# Designing a minibinder for an Actinomadura acyl-CoA thioesterase

The target is an acyl-CoA thioesterase from Actinomadura: MNLSTYKGANVPDEPLHRVTFRLSYGDCDPAGIVYYANYQRWMERTHTEWWFLQGLRFDELPSRLGVAVVTRASSAEYERTITLFDQIECRLYASRLGRTSFTMRADFIREDATRASTASLTLVCVDPSTPEKPVPVPEPMRRLLMDGGAEPGRC

The starting minibinder is: MVKIYRAKPSTIFETIREALAQPDLEFTIVLSSDDPNETLSAADEDIDELLYDAEEFAGPYAPQEHGKILIRQEFYYDPDEGVYHLRLVFAN

Predicted starting complex, target first:
């Protein structure tokens, strides 16, 4: 990372959301070892579910907030394998909040509390009619990323 | 000095196979096409499908002609070039 000016976007240290998945045959190769692509799929399901539970459907962002969201970057590191019928917990965090973009991070935790993988996703808010044009993260989304939203036990 | 390969979404698997045949443990595939219908978009489904198929050739269960284990992947958009990059990093 370059030594750019950091405005101190305050994001919480606590997870925004937690979702537990149990591996089944469709998640694994014939030897019962997880396909790494599942981590990105599980992260997508976890973060979009968090937004949904906070009242923000991603398919309604253009009509309600005047923005669309596009992927700028994603990454993953694979540290420990998991296998058929293992349970994995995706713990979702906000890791960076900028003017037009934000980054989410997920830790994938095995039942023995060790980390199997970590993933990162950077999203950019854009003008829905001109998607190459970044726009500021809307205030309702910014507030949720800074505050962490409602607790997981909400209705 | 990361080796760079260029591919269209439709040819990415051949490109990964070629890159895996080299001794390098790290390379980047630049995804570009002058066909707008073949340009990789921000749509997550296309990215998931590419990662799924890349694992067939590079994942921890892949056949062992190259002996490499994928330990890190990065996928990012380069706004200056208007293209996506897929960077893969392996261990022996």
């Amino acid at each position: 990372m370059n030594l750019s000016t950091y405005k101190g976007a305050n994001v919480p240290d606590e997870p925004l959301h937690r979702v537990t998945f149990r591996l089944s045959y469709g998640d694994c190769d014939p030897a019962g070892i997880v396909y790494y692509a599942n981590y990105q799929r599980w992260m997508e399901r976890t973060h979009t579910e968090w937004w949904f539970l906070q009242g923000l459907r991603f398919d309604e962002l253009p009509s309600r907030l005047g923005v669309a969201v596009v992927t700028r970057a994603s990454s993953a590191e694979y540290e420990r394998t998991i296998t058929l019928f293992d349970q994995i917990e995706c713990r979702l965090y906000a890791s960076r909040l900028g003017r037009t973009s934000f980054t989410m991070r997920a830790d994938f935790i095995r039942e023995d509390a060790t980390r199997a993988s970590t993933a990162s996703l950077t999203l950019v808010c854009v003008d829905p009619s001109t998607p190459e044009k970044p726009v500021p993260v809307p205030e309702p989304m910014r507030r949720l990323l800074m505050d962490g939203g409602a607790e997981p036990g909400r209705c | 000095m990361v080796k760079i390969y260029r591919a269209k979404p439709s040819t990415i698997f051949e490109t990964i196979r070629e890159a895996l045949a080299q001794p390098d443990l790290e390379f980047t595939i630049v995804l570009s096409s002058d066909d707008p219908n073949e340009t990789l978009s921000a749509a997550d489904e296309d990215i998931d499908e590419l990662l799924y198929d890349a694992e067939e050739f590079a994942g921890p269960y892949a056949p062992q002609e190259h002996g490499k284990i994928l330990i890190r992947q990065e996928f990012y958009y380069d706004p200056d070039e208007g293209v996506y990059h897929l960077r893969l990093v392996f261990a022996n």

Every structure here is computed, so read each effect on binding as a prediction rather than a measurement.

## The paired strands

What happens to predicted binding with A42L+R72Y? It decreases. In the starting design, loop residue Ala42 rests against target Val70, and Arg72, on the binder's third strand, forms a salt bridge with target Glu77. Tyrosine cannot keep that charge pair, and leucine may crowd the loop, but the variant has no reliable bound structure to confirm either idea.

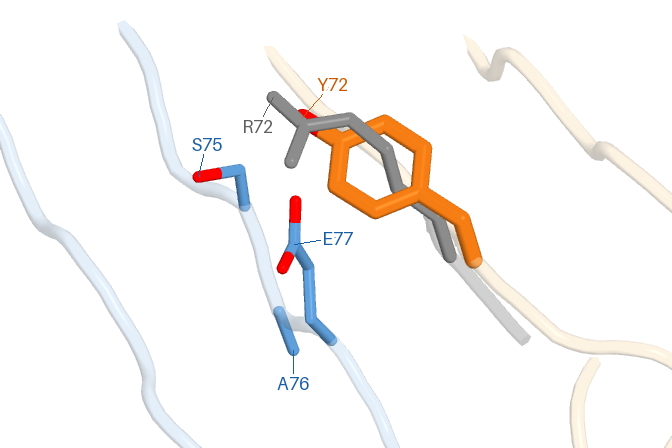
R72Y laid onto the earlier design's pose, with the old side chain gray, the new one orange and target Ser75, Ala76 and Glu77 blue. Each close-up shows one of several predicted models, with close polar atoms joined by dashes; the text goes by what most predictions agree on, which may be fewer bonds.

How does Q73E+F75D stack up against the current lead, still the starting design? It falls behind in predicted binding. Binder Gln73 and Phe75 make backbone hydrogen bonds to target Ala76 and Ser74, joining the proteins strand to strand. The variant's placement is uncertain, but partly burying acids along this seam is plausibly costly.

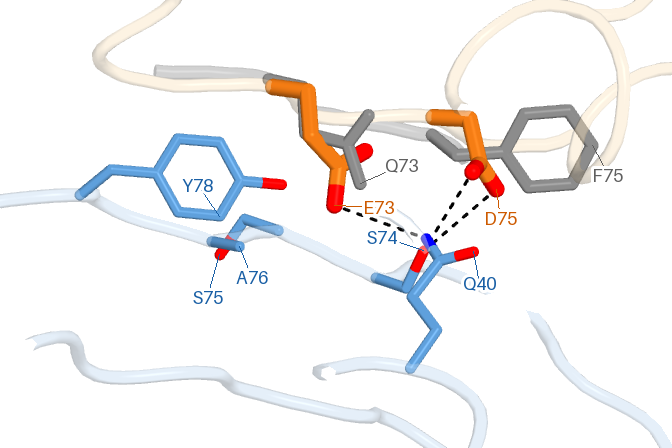
Q73E+F75D with target Ser74, Ala76 and Tyr78.

Will the target be held less tightly after E74R+F75I? Yes, by the prediction. Binder Glu74 originally lies against target Ser75. This variant reverses its charge and replaces the neighboring ring with a branched side chain, and with no dependable pose, the effects cannot be separated.

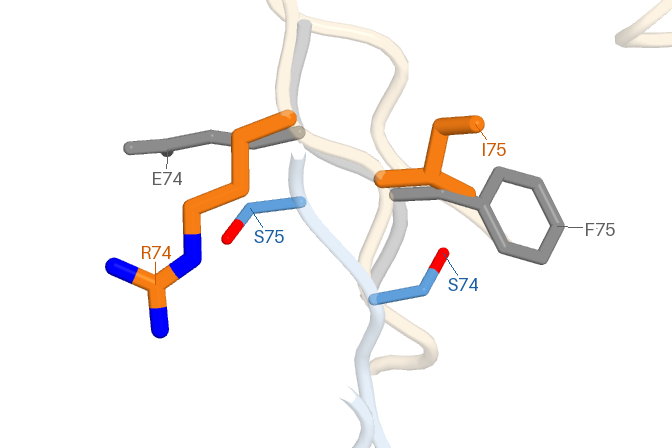
E74R+F75I laid onto the earlier design's pose beside target Ser74 and Ser75.

## The helix beside the strand

Might Y52K+Y61N be expected to bind more poorly? No, binding should be similar. Both changes sit on the binder's second helix. Lys52 only grazes target Ala37, where tyrosine fits closely, while Asn61 gives a previously idle position a hydrogen bond to target Asp29. Loss and gain may cancel, and the starting design stays in place.

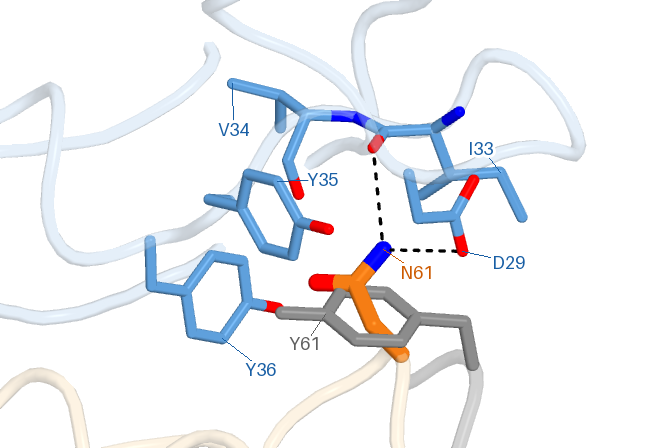
Y61N with target Asp29, Ile33 and Tyr35.

Does predicted binding get worse or better with P60E+Q73A? Worse, most likely. Helix residue Pro60 has no consistent target contact, whereas binder Gln73 leans on target Tyr78. The variant cannot be placed with confidence, so the contacts leave the cause open.

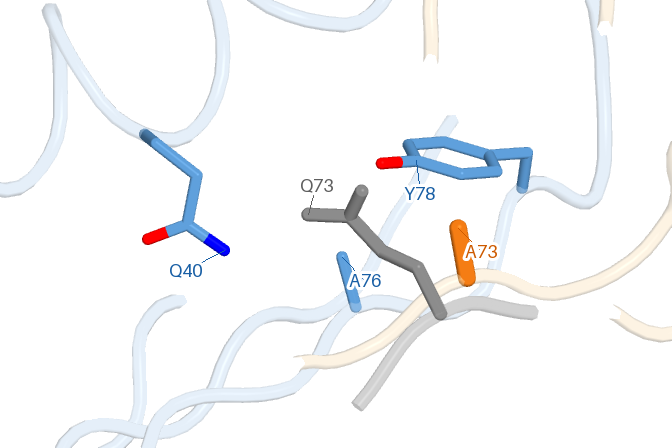
Q73A laid onto the earlier design's pose near target Gln40, Ala76 and Tyr78.

What does introducing D48R+R72K do to predicted binding? It increases greatly. Helix residue Asp48 only skims target Ala37, Gln40 and Arg41, while the longer Arg48 reaches target Thr71. Lys72 preserves the salt bridge to target Glu77. Elsewhere, binder Glu49 pairs with target Arg41, and binder Tyr52 settles against target Gln40. A better seated helix is a reasonable explanation, though neither change is tested alone. Both carry forward.

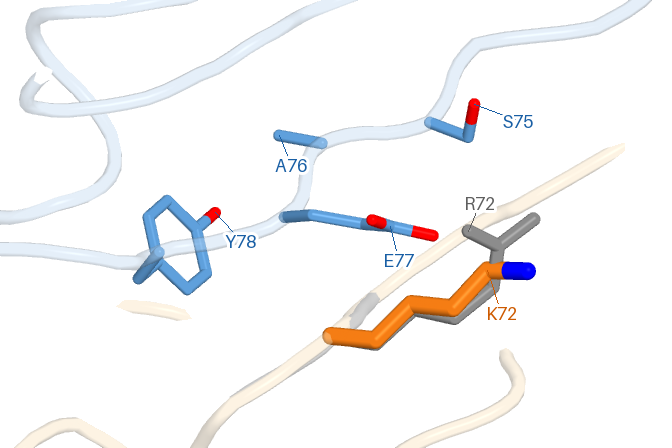
R72K with target Ser75, Glu77 and Tyr78.

How does R48H+I71Y compare with the current lead? Its predicted binding is weaker. The shorter His48 nearly loses touch with target Thr71, while binder position 71 keeps its backbone hydrogen bond to target Tyr78. Reach at position 48 may matter more than the hydrogen bond gained between binder Glu55 and target Gln40.

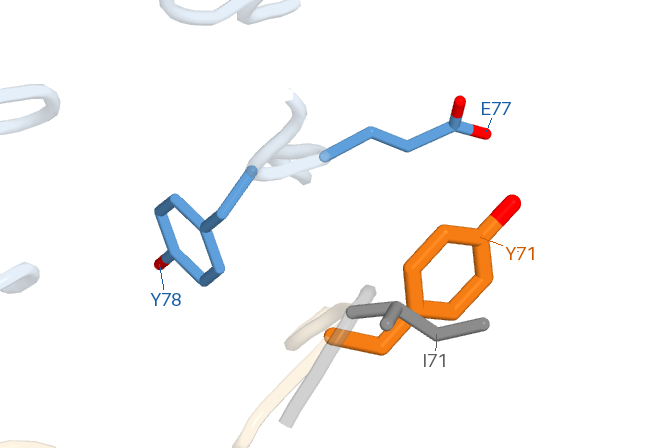
I71Y beside target Glu77 and Tyr78.

Will E55I+E56D loosen the hold on the target? No, binding is predicted to be much tighter. Helix position 55 trades a hydrogen bond to target Tyr78 for nonpolar contact with target Tyr36 and Ala37. Asp56 keeps glutamate's contacts with target Tyr35 and Ala37 and its salt bridge to target Arg41, and adds hydrogen bonds to the backbone of target Tyr36 and Ala37.

These residues begin a target helix, where exposed backbone NH groups welcome a carboxylate, and the shorter acid appears well placed to cap it. Although binder Glu49 loses its salt bridge, this variant becomes the current lead.

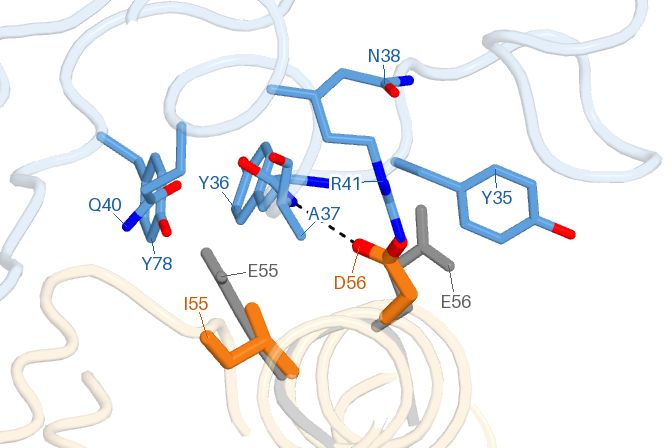
E55I+E56D with target Tyr35, Tyr36, Ala37 and Arg41.

## The strand seam and the helix cap

Should we expect poorer binding from Q73D+F75E? Yes, far poorer binding is predicted. Besides pairing their backbones with the target strand, Gln73 fits against target Ser75 and Tyr78, and Phe75 against target Ser74. No trustworthy pose emerges, and as with Q73E+F75D, stripping water from acidic side chains may cost too much here.

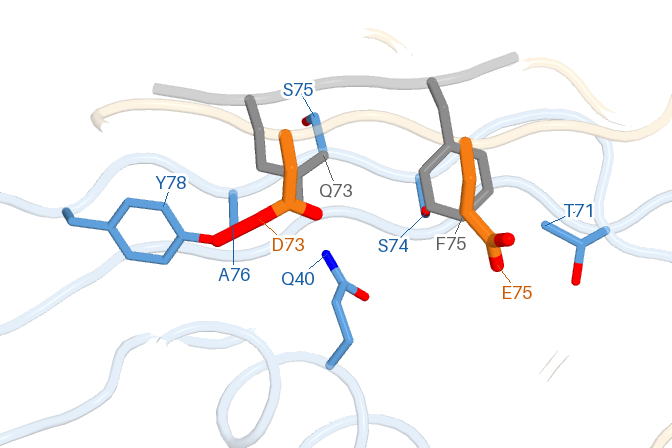
Q73D+F75E with target Ser74, Ser75, Ala76 and Tyr78.

Is modeled binding worse or better with D56L+Y77F? Much worse, most likely. Leu56 still touches target Tyr35 but cannot cap the helix or pair with target Arg41. Binder Arg48 also loses the salt bridge it makes to target Glu44 in the current lead, and Tyr52 slips off target Ala37. Phe77 retains the strand's backbone bond to target Arg72, so suspicion falls on position 56, without proof.

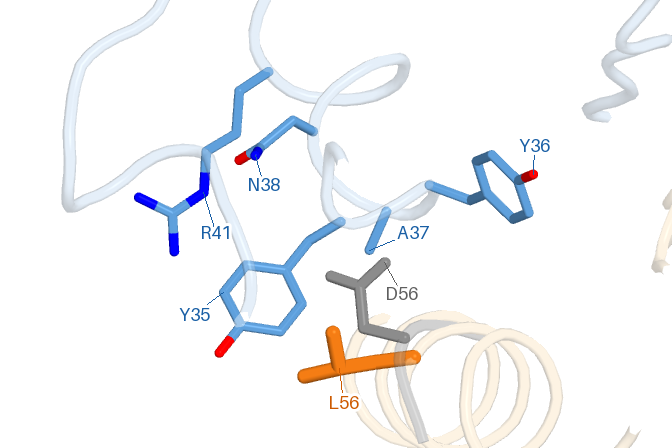
D56L with target Tyr35, Tyr36, Ala37 and Arg41.

What happens to predicted binding with D56G+Q73A? It stays about the same. Gly56 gives up the cap and salt bridge, while Ala73 keeps the backbone bond to target Ala76 and contact with target Tyr78. Binder Glu49 regains its pairing with target Arg41, which may compensate, but the contacts do not fully explain the tolerance. The current lead stands.

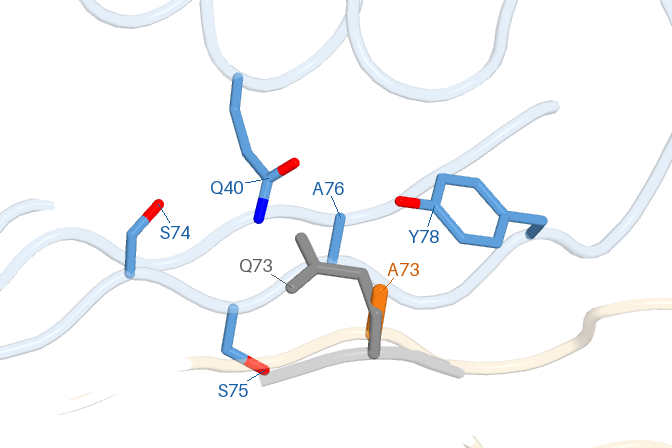
Q73A with target Ser75, Ala76 and Tyr78.

Where does Q73A+F75L stand against the current lead? Far behind in predicted binding. Both backbone bonds survive, but Leu75 lacks phenylalanine's close fit against target Ser74. Binder Arg48 loses its bridge to target Glu44 and Ile55 leaves target Tyr36, although Glu49 pairs with target Arg41 and Tyr76 picks up target Arg72. Since the previous variant tolerates Ala73, the missing ring is the likelier cause.

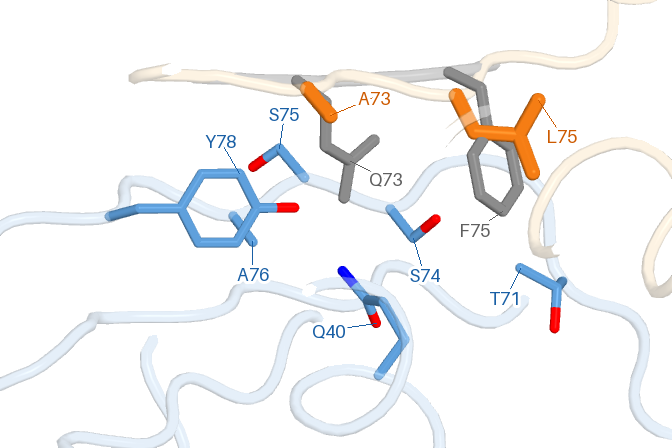
Q73A+F75L with target Thr71, Ser74, Ala76 and Tyr78.

Will the target be bound less tightly after I71T+Q73S? No, more tightly, according to the prediction. Ser73 keeps the backbone bond to target Ala76 and adds a hydrogen bond to target Tyr78, while Thr71 holds the same backbone bond as isoleucine. A close approach between binder Glu49 and target Glu44, both negative, also disappears. A small hydroxyl seems to suit position 73, though the credit may be shared. Both changes join the current lead.

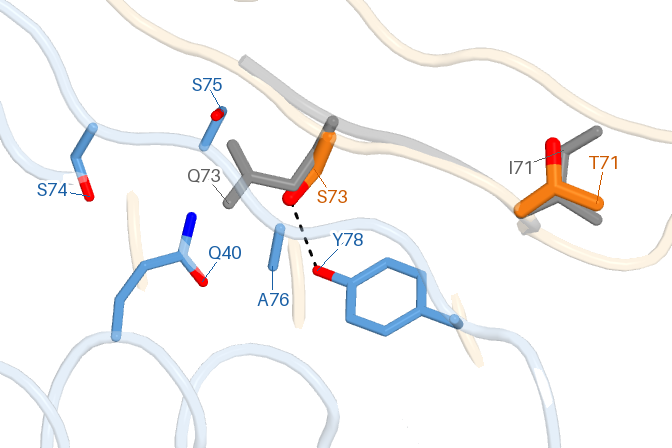
I71T+Q73S with target Ser75, Ala76 and Tyr78.

## Around the target's helix and tyrosines

Might Y52L+P79E bind more poorly? No, similar binding is expected. Leu52 covers target Ala37, Gln40 and Arg41 as tyrosine does, suggesting the ring is dispensable. In a binder loop, Glu79 replaces proline's contact with target Arg72 with a salt bridge, perhaps too exposed to add much. Neither change is kept.

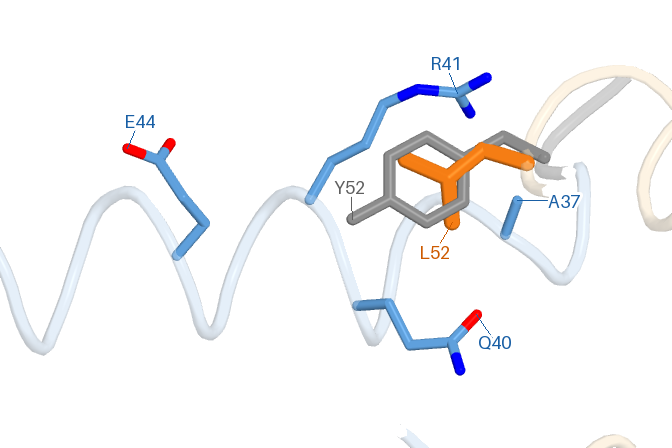
Y52L with target Ala37, Gln40 and Arg41.

Does Y52F+D56G make predicted binding worse or better? Worse, most likely. Phe52 stays against target Gln40 and Arg41 but loses Ala37, and Gly56 again forfeits the cap and salt bridge. Unlike in D56G+Q73A, no replacement bridge appears, so the cost of glycine may depend on its surroundings.

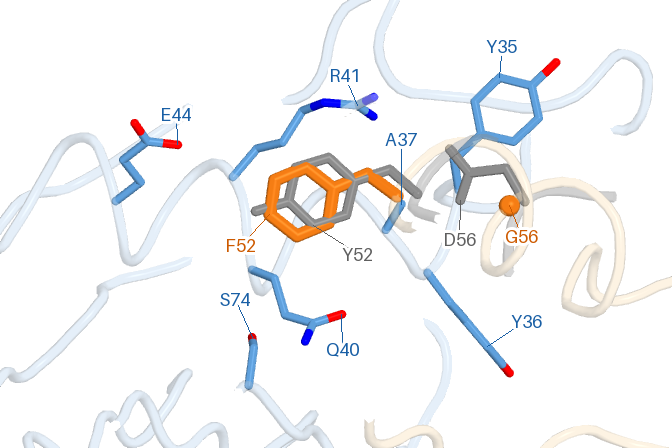
Y52F+D56G with target Tyr35, Ala37, Gln40 and Arg41.

How does predicted binding respond to D56V+S73V? It decreases. Val56 touches target Tyr35 and Val73 touches target Tyr78, but neither side chain can form hydrogen bonds. The cap, Asp56's salt bridge and serine's bond all go, and new contacts from binder Pro60 to target Ile33 and Tyr36 apparently cannot make up for them.

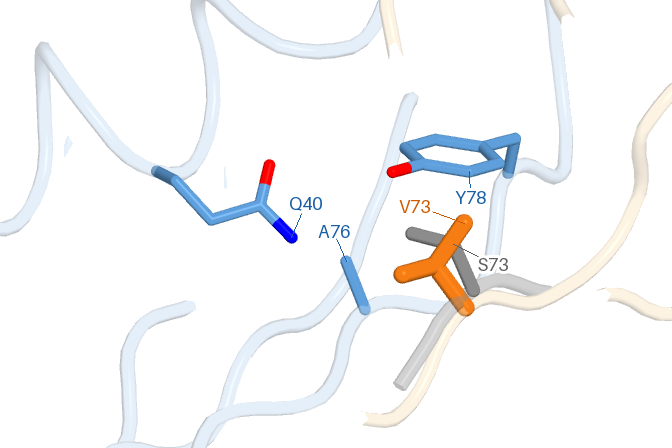
S73V with target Gln40, Ala76 and Tyr78.

How does I55M+L70E measure up to the current lead? It is predicted to bind far more weakly. Helix residue Ile55 and strand residue Leu70 both nestle against target Tyr36, with Leu70 also meeting target Tyr78. A charge on this aromatic patch is a plausible problem, but the variant's pose is unresolved and methionine may contribute.

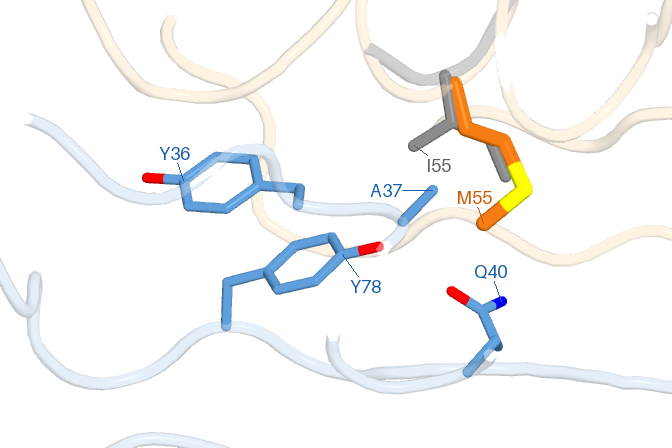
I55M laid onto the earlier design's pose near target Tyr36, Ala37 and Tyr78.

## What the target wants

The best design overall carries D48R+E55I+E56D+I71T+R72K+Q73S. Its interface is modeled with confidence, and it is predicted to bind far better than the start.

Its sequence is: MVKIYRAKPSTIFETIREALAQPDLEFTIVLSSDDPNETLSAADEDIRELLYDAIDFAGPYAPQEHGKILTKSEFYYDPDEGVYHLRLVFAN

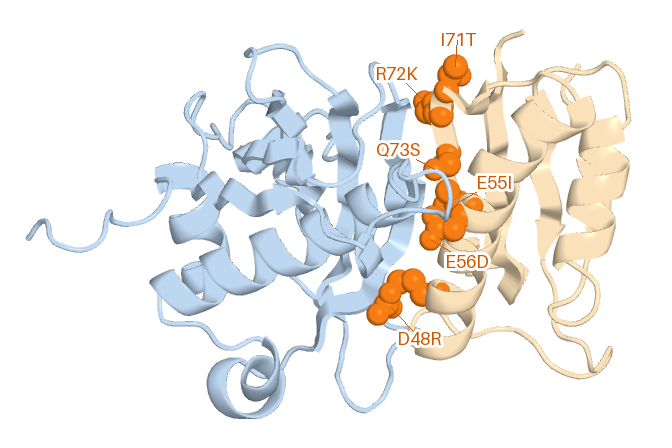
The final complex, with the target pale blue, the binder pale orange and side chains that differ from the start as orange spheres.

The predictions favor a binder strand whose positions 71, 73, 75 and 77 pair backbones with target Tyr78, Ala76, Ser74 and Arg72. Along it, they favor nonpolar Leu70 on the target's tyrosines, a positive residue at 72 for target Glu77, a small hydroxyl at 73 together with Thr71, and an aromatic ring at 75.

On the binder helix, they favor a long positive side chain at 48 near target Glu44, tyrosine or leucine at 52, a nonpolar residue such as isoleucine at 55, and aspartate at 56 to cap the target helix and pair with target Arg41.

They argue against acids at binder positions 70, 73 and 75, replacing Phe75, and leucine or valine at 56, where glycine is tolerated in only one pairing. Each of these preferences is inferred from changes made in pairs.